The starting design is a 123-residue nanobody (VHH) directed at a VapC family toxin from a type II toxin-antitoxin system of an unclassified Okeania. All structures and effects on binding described here are computed rather than measured.

Target sequence: MSKFVVDANVAIKWVIPEIQTELVLSLLNNQDNLLLVPDFFFPEIGNILWKRVRRGEMNITQAQLSLDTLKSVDIKVFPSEPLIKSALDIAYRINQAVYDCVYLSLAINHQCLMVKSIQN

Starting design: QVQLQESGGGLVQAGGSLRLSCAASGQTSSINIMGWFRQAPGKEREFVALIWKRNGGTYYADSVQGRFTISRDNAETTVYLQMNSLKPEDTAVYYCAAILGLNVLEIEAWDYWGQGTQVTVSS

Structure prediction before any mutation:
């Protein structure tokens, strides 16, 4: 069973198709994959959906359905609090936001890869 | 490849009940969501209900909420639509559909479709 930490920008592509949707769907469709996220992952998804609603790209009913659909995925959610000291240390060492380093800390703790969307 | 076969359509009086079945065959392990759509004469195909295969959660169109129930068998290869308190406006061809991804909002994203089964509700 392969483990992957998945960030919200990757997972959102499962419910709202964008560039690279086919690649990220392979993570979902491989039944051997265990998908791991920190507990603030769903608030991040909620904010991404809210921004689309605010821009008129979807209505609230569609956003709620997308959220419920994403919640149907077998994703293991982990508390972020136990990871915060390690994440702060990583953030100091690589000069990155603590929120991103919580994802990295989770991946290190479970000895697995992190899947991150390619931007720019 | 996935094949979907509907059954259980027919003629029923208003207020009556009918149960539709959709059997999935082929490479069904990749299916994340199965659902039902319907198309009345002269109208566009519309969403009715869906079920998430992994957790069994369900979602319904407002027009059928409380009257229709989508469910699945233990093997998760057959999906049912129990239709109660039927009204003449429920008359339509009912289609079973399946999607490999999670983009349920776009009808064109649904990957597999059955041939449809006629439901006619007489007054």
């Amino acid at each position: 069973m392969s483990k992957f930490v998945v960030d919200a920008n990757v997972a959102i592509k499962w419910v709202i198709p964008e560039i690279q949707t086919e690649l990220v769907l392979s993570l979902l469709n491989n039944q051997d994959n265990l998908l791991l996220v920190p507990d603030f992952f769903f608030p991040e998804i909620g904010n991404i959906l809210w921004k689309r609603v605010r821009r008129g790209e979807m209505n609230i009913t569609q956003a709620q359905l997308s959220l419920d659909t994403l919640k149907s995925v077998d994703i293991k959610v982990f508390p972020s609090e136990p990871l915060i000291k390690s994440a702060l240390d990583i953030a100091y060492r690589i000069n990155q936001a603590v929120y991103d380093c919580v994802y990295l800390s989770l991946a290190i703790n479970h000895q697995c890869l992190m899947v991150k969307s390619i931007q720019n | 490849q996935v094949q979907l076969q509907e059954s259980g359509g027919g003629l029923v009086q208003a207020g009556g009940s009918l149960r539709l079945s959709c059997a999935a065959s082929g490479q069904t392990s990749s299916i994340n969501i199965m659902g039902w759509f319907r198309q009345a004469p002269g109208k566009e195909r519309e969403f009715v209900a869906l079920i998430w295969k992994r957790n069994g959660g369900t979602y319904y169109a407002d027009s059928v909420q409380g009257r229709f129930t989508i469910s699945r068998d233990n093997a998760e290869t057959t999906v049912y639509l129990q239709m109660n308190s039927l009204k003449p406006e429920d008359t339509a061809v009912y289609y079973c559909a399946a999607i490999l991804g999670l983009n349920v909002l776009e009808i064109e994203a649904w990957d597999y479709w059955g041939q449809g089964t006629q439901v006619t509700v007489s007054s």

Residues are numbered sequentially along each chain, not by an antibody scheme. The nanobody sits on a largely helical surface, using all three complementarity-determining regions (CDRs). In CDR2, W52 lies across target L65, D68, T69 and S72, flanked by Y59 on target L65 and N55 on target S72, while R54 forms a salt bridge with target D74. In CDR3, L102 nestles among target W14, V15, L28 and T69 and makes a backbone-to-backbone hydrogen bond with W14. Further along that loop, N103 meets target P17, V104 meets target L65, and L105 spans target Q62 and L65. CDR1 supplies hydrogen bonds, from the backbone of S29 to target Q31 and from N32 to target N29.

## Step 1: Y59->V

For Y59->V, the model expects binding to fall. This CDR2 tyrosine rests on target L65, whereas the valine variant cannot be placed on the target with confidence. A short, branched side chain probably cannot cover the leucine as a ring does. The starting design remains the best design so far.

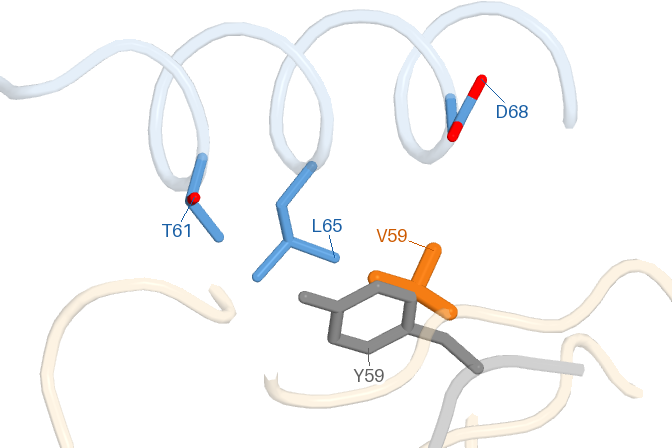
Y59->V beside target T61, L65 and D68, with the old side chain in gray, the new one in orange and target residues in blue. Throughout, dashed lines are the polar contacts of just the one model drawn; a bond that most other predictions lack is treated as absent in the text.

## Step 2: L100->I

Introducing L100->I is predicted to leave binding to the target intact. This CDR3 leucine only grazes target N29, and isoleucine does the same. Moving a branch on so peripheral a side chain appears to matter little, and the edit is not carried forward.

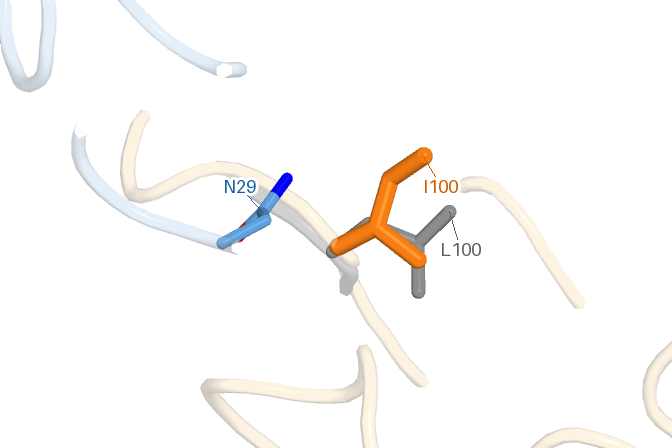
L100->I, shown with target N29.

## Step 3: I33->Q

The I33->Q variant is likely to bind the target less avidly than the best design so far. I33, in CDR1, makes only glancing contact with target T69, yet glutamine leaves the complex without a reliable model. So slight a contact does not explain the loss, although the isoleucine may help support the binding loops. I33 stays.

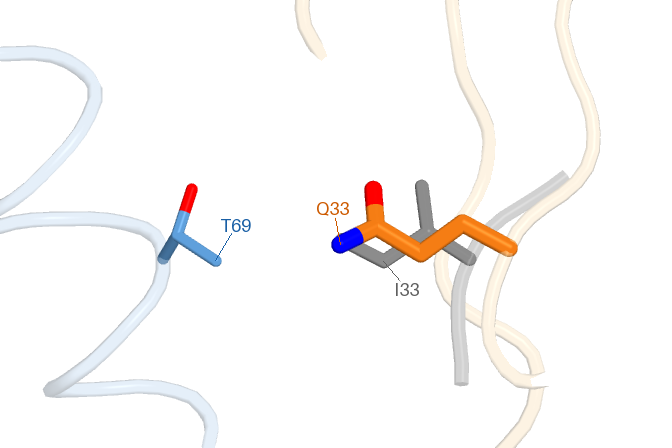
I33->Q, shown with target T69.

## Step 4: Y59->N

The Y59->N variant is predicted to lose affinity for the target. The ring that lies on target L65 gives way to a small polar amide, and no dependable binding geometry emerges. Since valine also fares worse, the common cause is probably the missing aromatic surface rather than polarity alone. The edit is set aside.

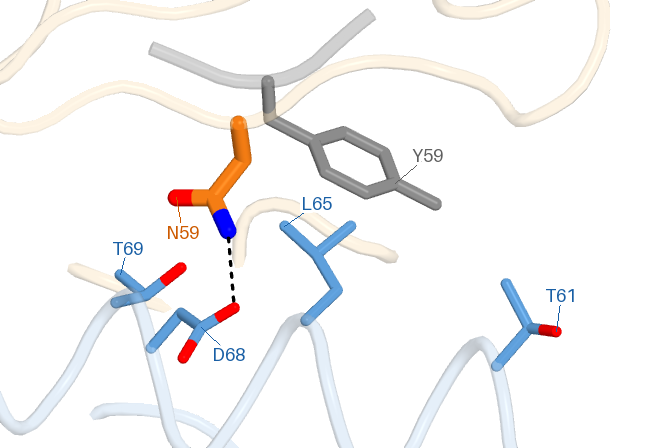
Y59->N near target T61, L65, D68 and T69.

## Step 5: L105->I

The L105->I variant's modelled grip on the target is looser than before. The CDR3 leucine fits against target Q62 and L65, while the isoleucine variant's placement is uncertain. The two side chains share their size and hydrophobic character, which suggests that shape matters here: isoleucine branches closer to the backbone. L105 is kept.

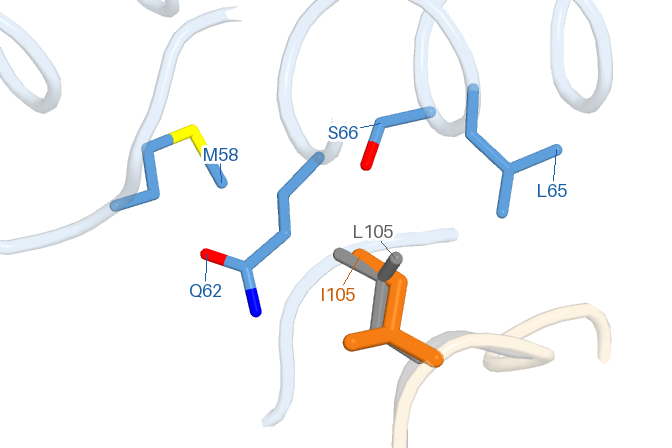
L105->I facing target M58, Q62, L65 and S66.

## Step 6: R54->W

With R54->W, the model expects binding to fall. The CDR2 arginine lies against target D74 and pairs with its negative charge; with tryptophan, no convincing complex is found. A neutral ring cannot form that salt bridge, which plausibly explains the loss, though its bulk may also fit poorly. R54 is retained.

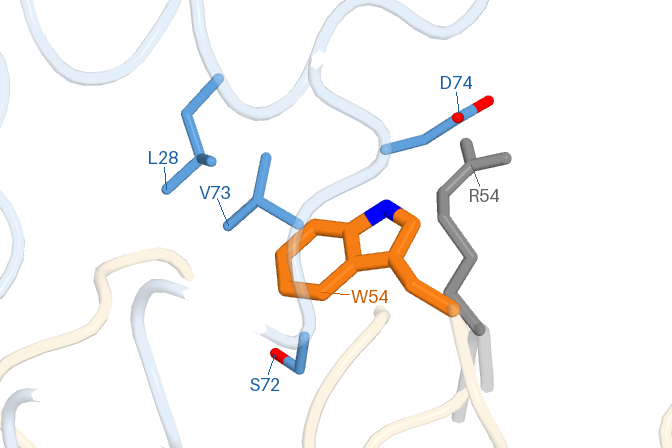
R54->W with target L28, S72, V73 and D74.

## Step 7: S30->R

Introducing S30->R is expected to leave binding about where it was. The CDR1 serine brushes target N29, and arginine only skims N29 and Q31. Elsewhere, binder N55 loses its contact with target S72. The added charge seems to find no useful partner at this edge, and the edit is not adopted.

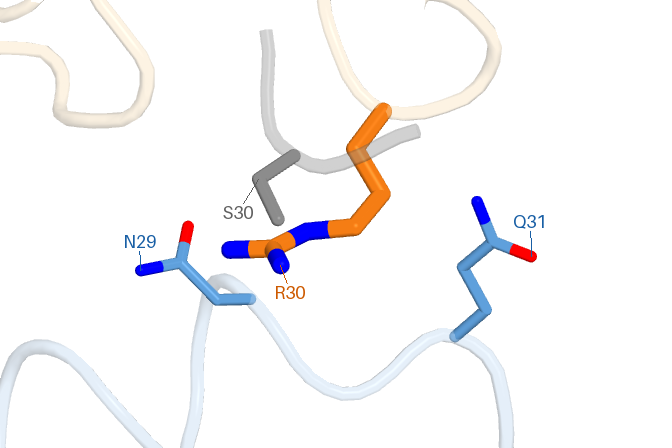
S30->R beside target N29 and Q31.

## Step 8: L105->A

The L105->A variant is likely to bind less avidly than the best design so far. Alanine removes most of the side chain that meets target Q62 and L65, and the model cannot settle on a bound arrangement. Together with the isoleucine result, this suggests that both the reach and the shape of leucine count. The starting design still stands.

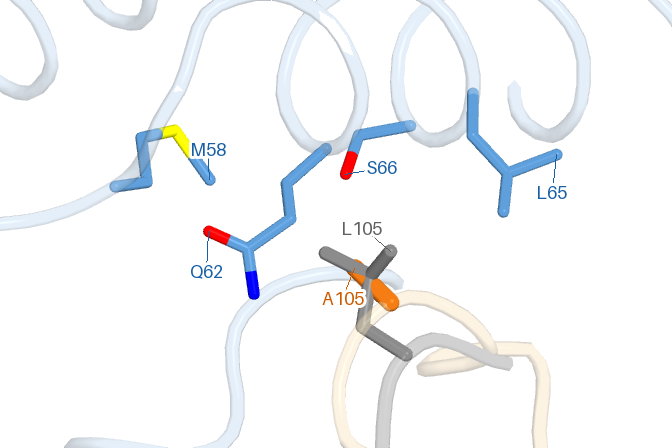
L105->A facing target M58, Q62, L65 and S66.

## Step 9: N32->I

The N32->I variant is predicted to lose affinity. This CDR1 asparagine hydrogen-bonds to target N29, which an isoleucine side chain cannot do, and the variant yields no trustworthy complex. The position may need a side chain capable of hydrogen bonding. The edit is dropped.

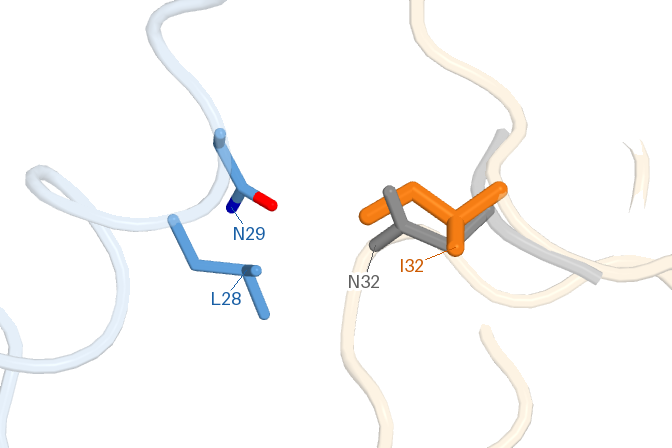
N32->I beside target L28 and N29.

## Step 10: Y59->W

The Y59->W variant's computed grip on the target is tighter than before. Where tyrosine rests on target L65 alone, tryptophan keeps that contact and extends to Q64 and D68 on the same helix. Its larger ring system probably covers more of the helical face, a reading consistent with the losses for the smaller valine and asparagine. This variant becomes the best design so far.

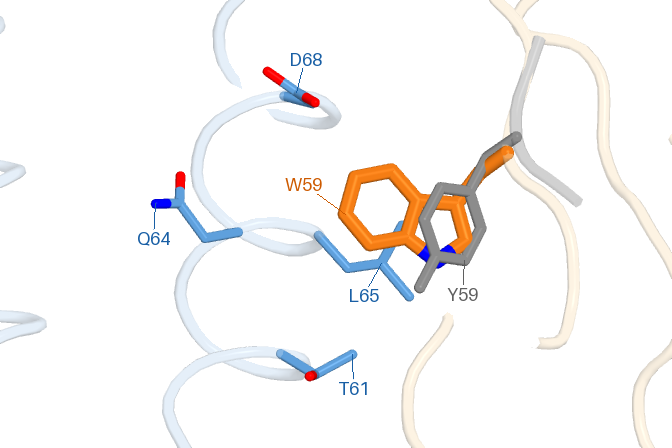
Y59->W with target T61, Q64, L65 and D68.

## Step 11: W52->Y

For W52->Y, the model expects binding to rise. In the design carrying W59, binder W52 lies on target L65, D68, T69 and S72 and hydrogen-bonds to T69. Tyrosine gives up L65 but keeps the rest and adds a hydrogen bond to the T69 backbone. Binder R54 and L102 also gain contact with target V73. The slimmer ring and its hydroxyl may suit this polar stretch of helix and let the loops settle closer. Y52 is carried forward with W59.

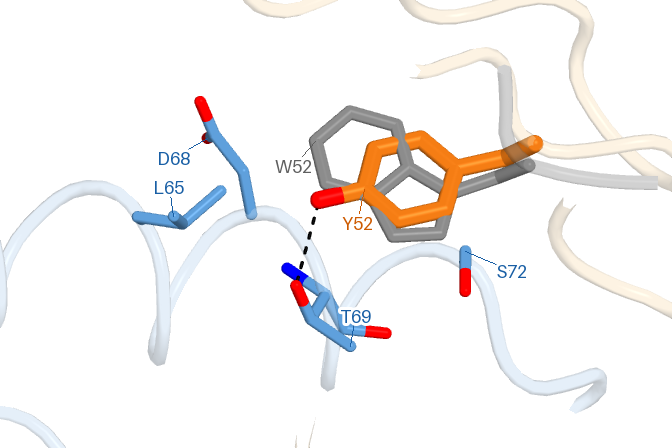
W52->Y against target L65, D68, T69 and S72.

## Step 12: L105->A with Y52 and W59

Introducing L105->A into this newer design is predicted to lower binding sharply. Leucine touches target Q62 and L65; alanine keeps Q62, adding a hydrogen bond through its own backbone, but loses L65.

The interface also shifts elsewhere. Binder R54 no longer packs against target V73 and D74, and binder S29 loses its hydrogen bond to target Q31. New hydrogen bonds join binder N32 to target N29 and binder R54 to the backbone of target L28, and binder V104 reaches target T69, but these apparently do not compensate. L105 may help set the seating of the whole nanobody, and it stays.

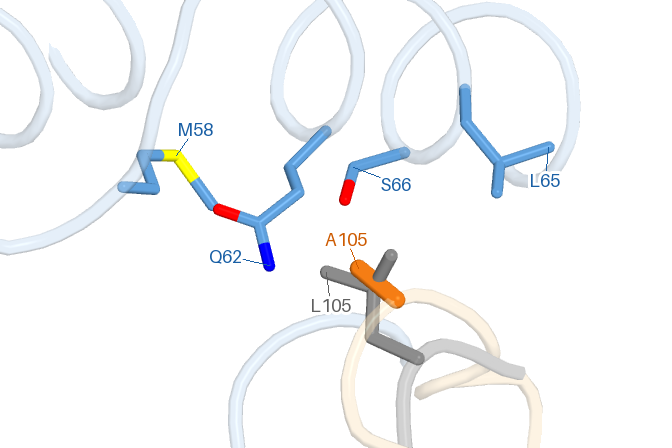
L105->A, shown with target M58, Q62, L65 and S66.

## Step 13: Y52->L

The Y52->L variant is likely to bind the target less avidly than the best design so far. Leucine still touches target D68 and T69 but loses S72 and the hydrogen bonds to T69. Binder R54, N55 and L105 also let go of target V73, S72 and L65, respectively. In exchange, binder I33 and L50 settle on target T69 and L65, and binder W59 hydrogen-bonds to target D68. The position seems to favor an aromatic side chain that can hydrogen-bond, so Y52 is kept.

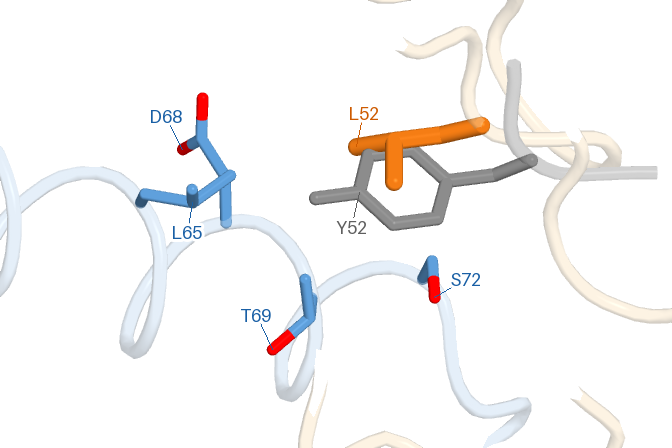
Y52->L against target L65, D68, T69 and S72.

## Step 14: I33->L

The I33->L variant is expected to lose affinity for the target. Both side chains scarcely reach target T69, but with leucine, binder L102 loses its contact with target V15. As with glutamine, the direct contact does not account for the result, and an indirect role in positioning CDR3 is one possibility. I33 remains.

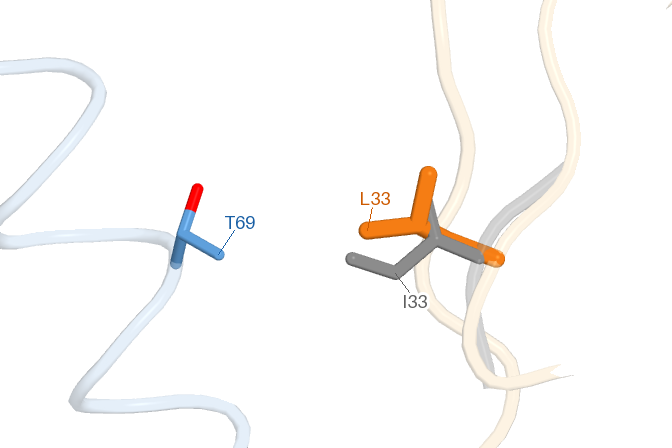
I33->L near target T69.

## Step 15: N32->R

The N32->R variant's predicted grip on the target is tighter than before. In the best design so far, binder N32 hydrogen-bonds to target S72 rather than to its original partner, N29. Arginine instead lies against target L28 and hydrogen-bonds to its backbone, while binder S29 loses its bond to target Q31. The long side chain probably helps by combining packing with a hydrogen-bonding tip, which isoleucine lacks. The edit is kept.

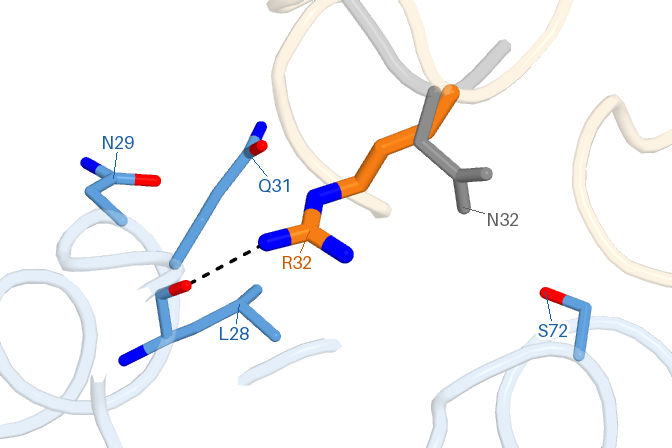
N32->R among target L28, N29, Q31 and S72.

## The resulting design and its interface

The best design overall is N32->R + W52->Y + Y59->W. It is predicted to bind far better than the starting design, although confidence in its modelled interface is only moderate.

Final design: QVQLQESGGGLVQAGGSLRLSCAASGQTSSIRIMGWFRQAPGKEREFVALIYKRNGGTWYADSVQGRFTISRDNAETTVYLQMNSLKPEDTAVYYCAAILGLNVLEIEAWDYWGQGTQVTVSS

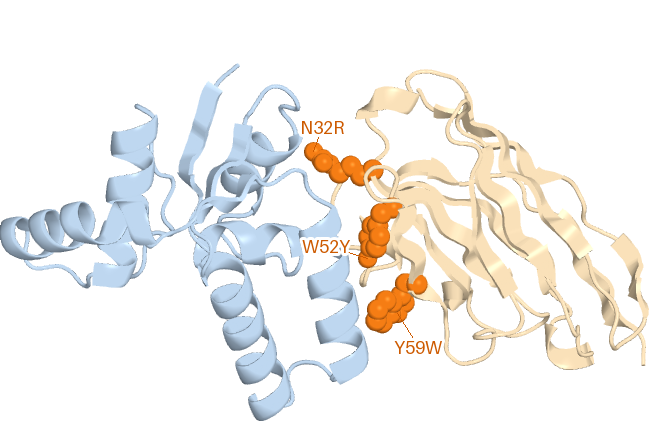
The final complex, with the target in pale blue, the binder in pale orange and the side chains that differ from the start as orange spheres.

The predictions favor a binder that covers the target's helical face from Q62 to S72 with closely fitting side chains: a broad aromatic tryptophan at binder position 59, a tyrosine at 52 that both packs and hydrogen-bonds at target T69, and a leucine at 105 against target Q62 and L65. Beside that face they favor arginine at binder position 54, paired with target D74, and at 32, reaching the backbone of target L28. Binder L102 occupies the hydrophobic patch around target W14, V15, L28 and V73, though no edit tests its contribution.

The same predictions argue against small side chains at binder position 59, leucine at 52, a shorter or differently branched residue at 105, and trading polar contacts for hydrophobic bulk at 32 or 54. They also favor keeping isoleucine at 33 despite its marginal contact, while the substitutions tried at the peripheral positions 30 and 100 offer no expected gain.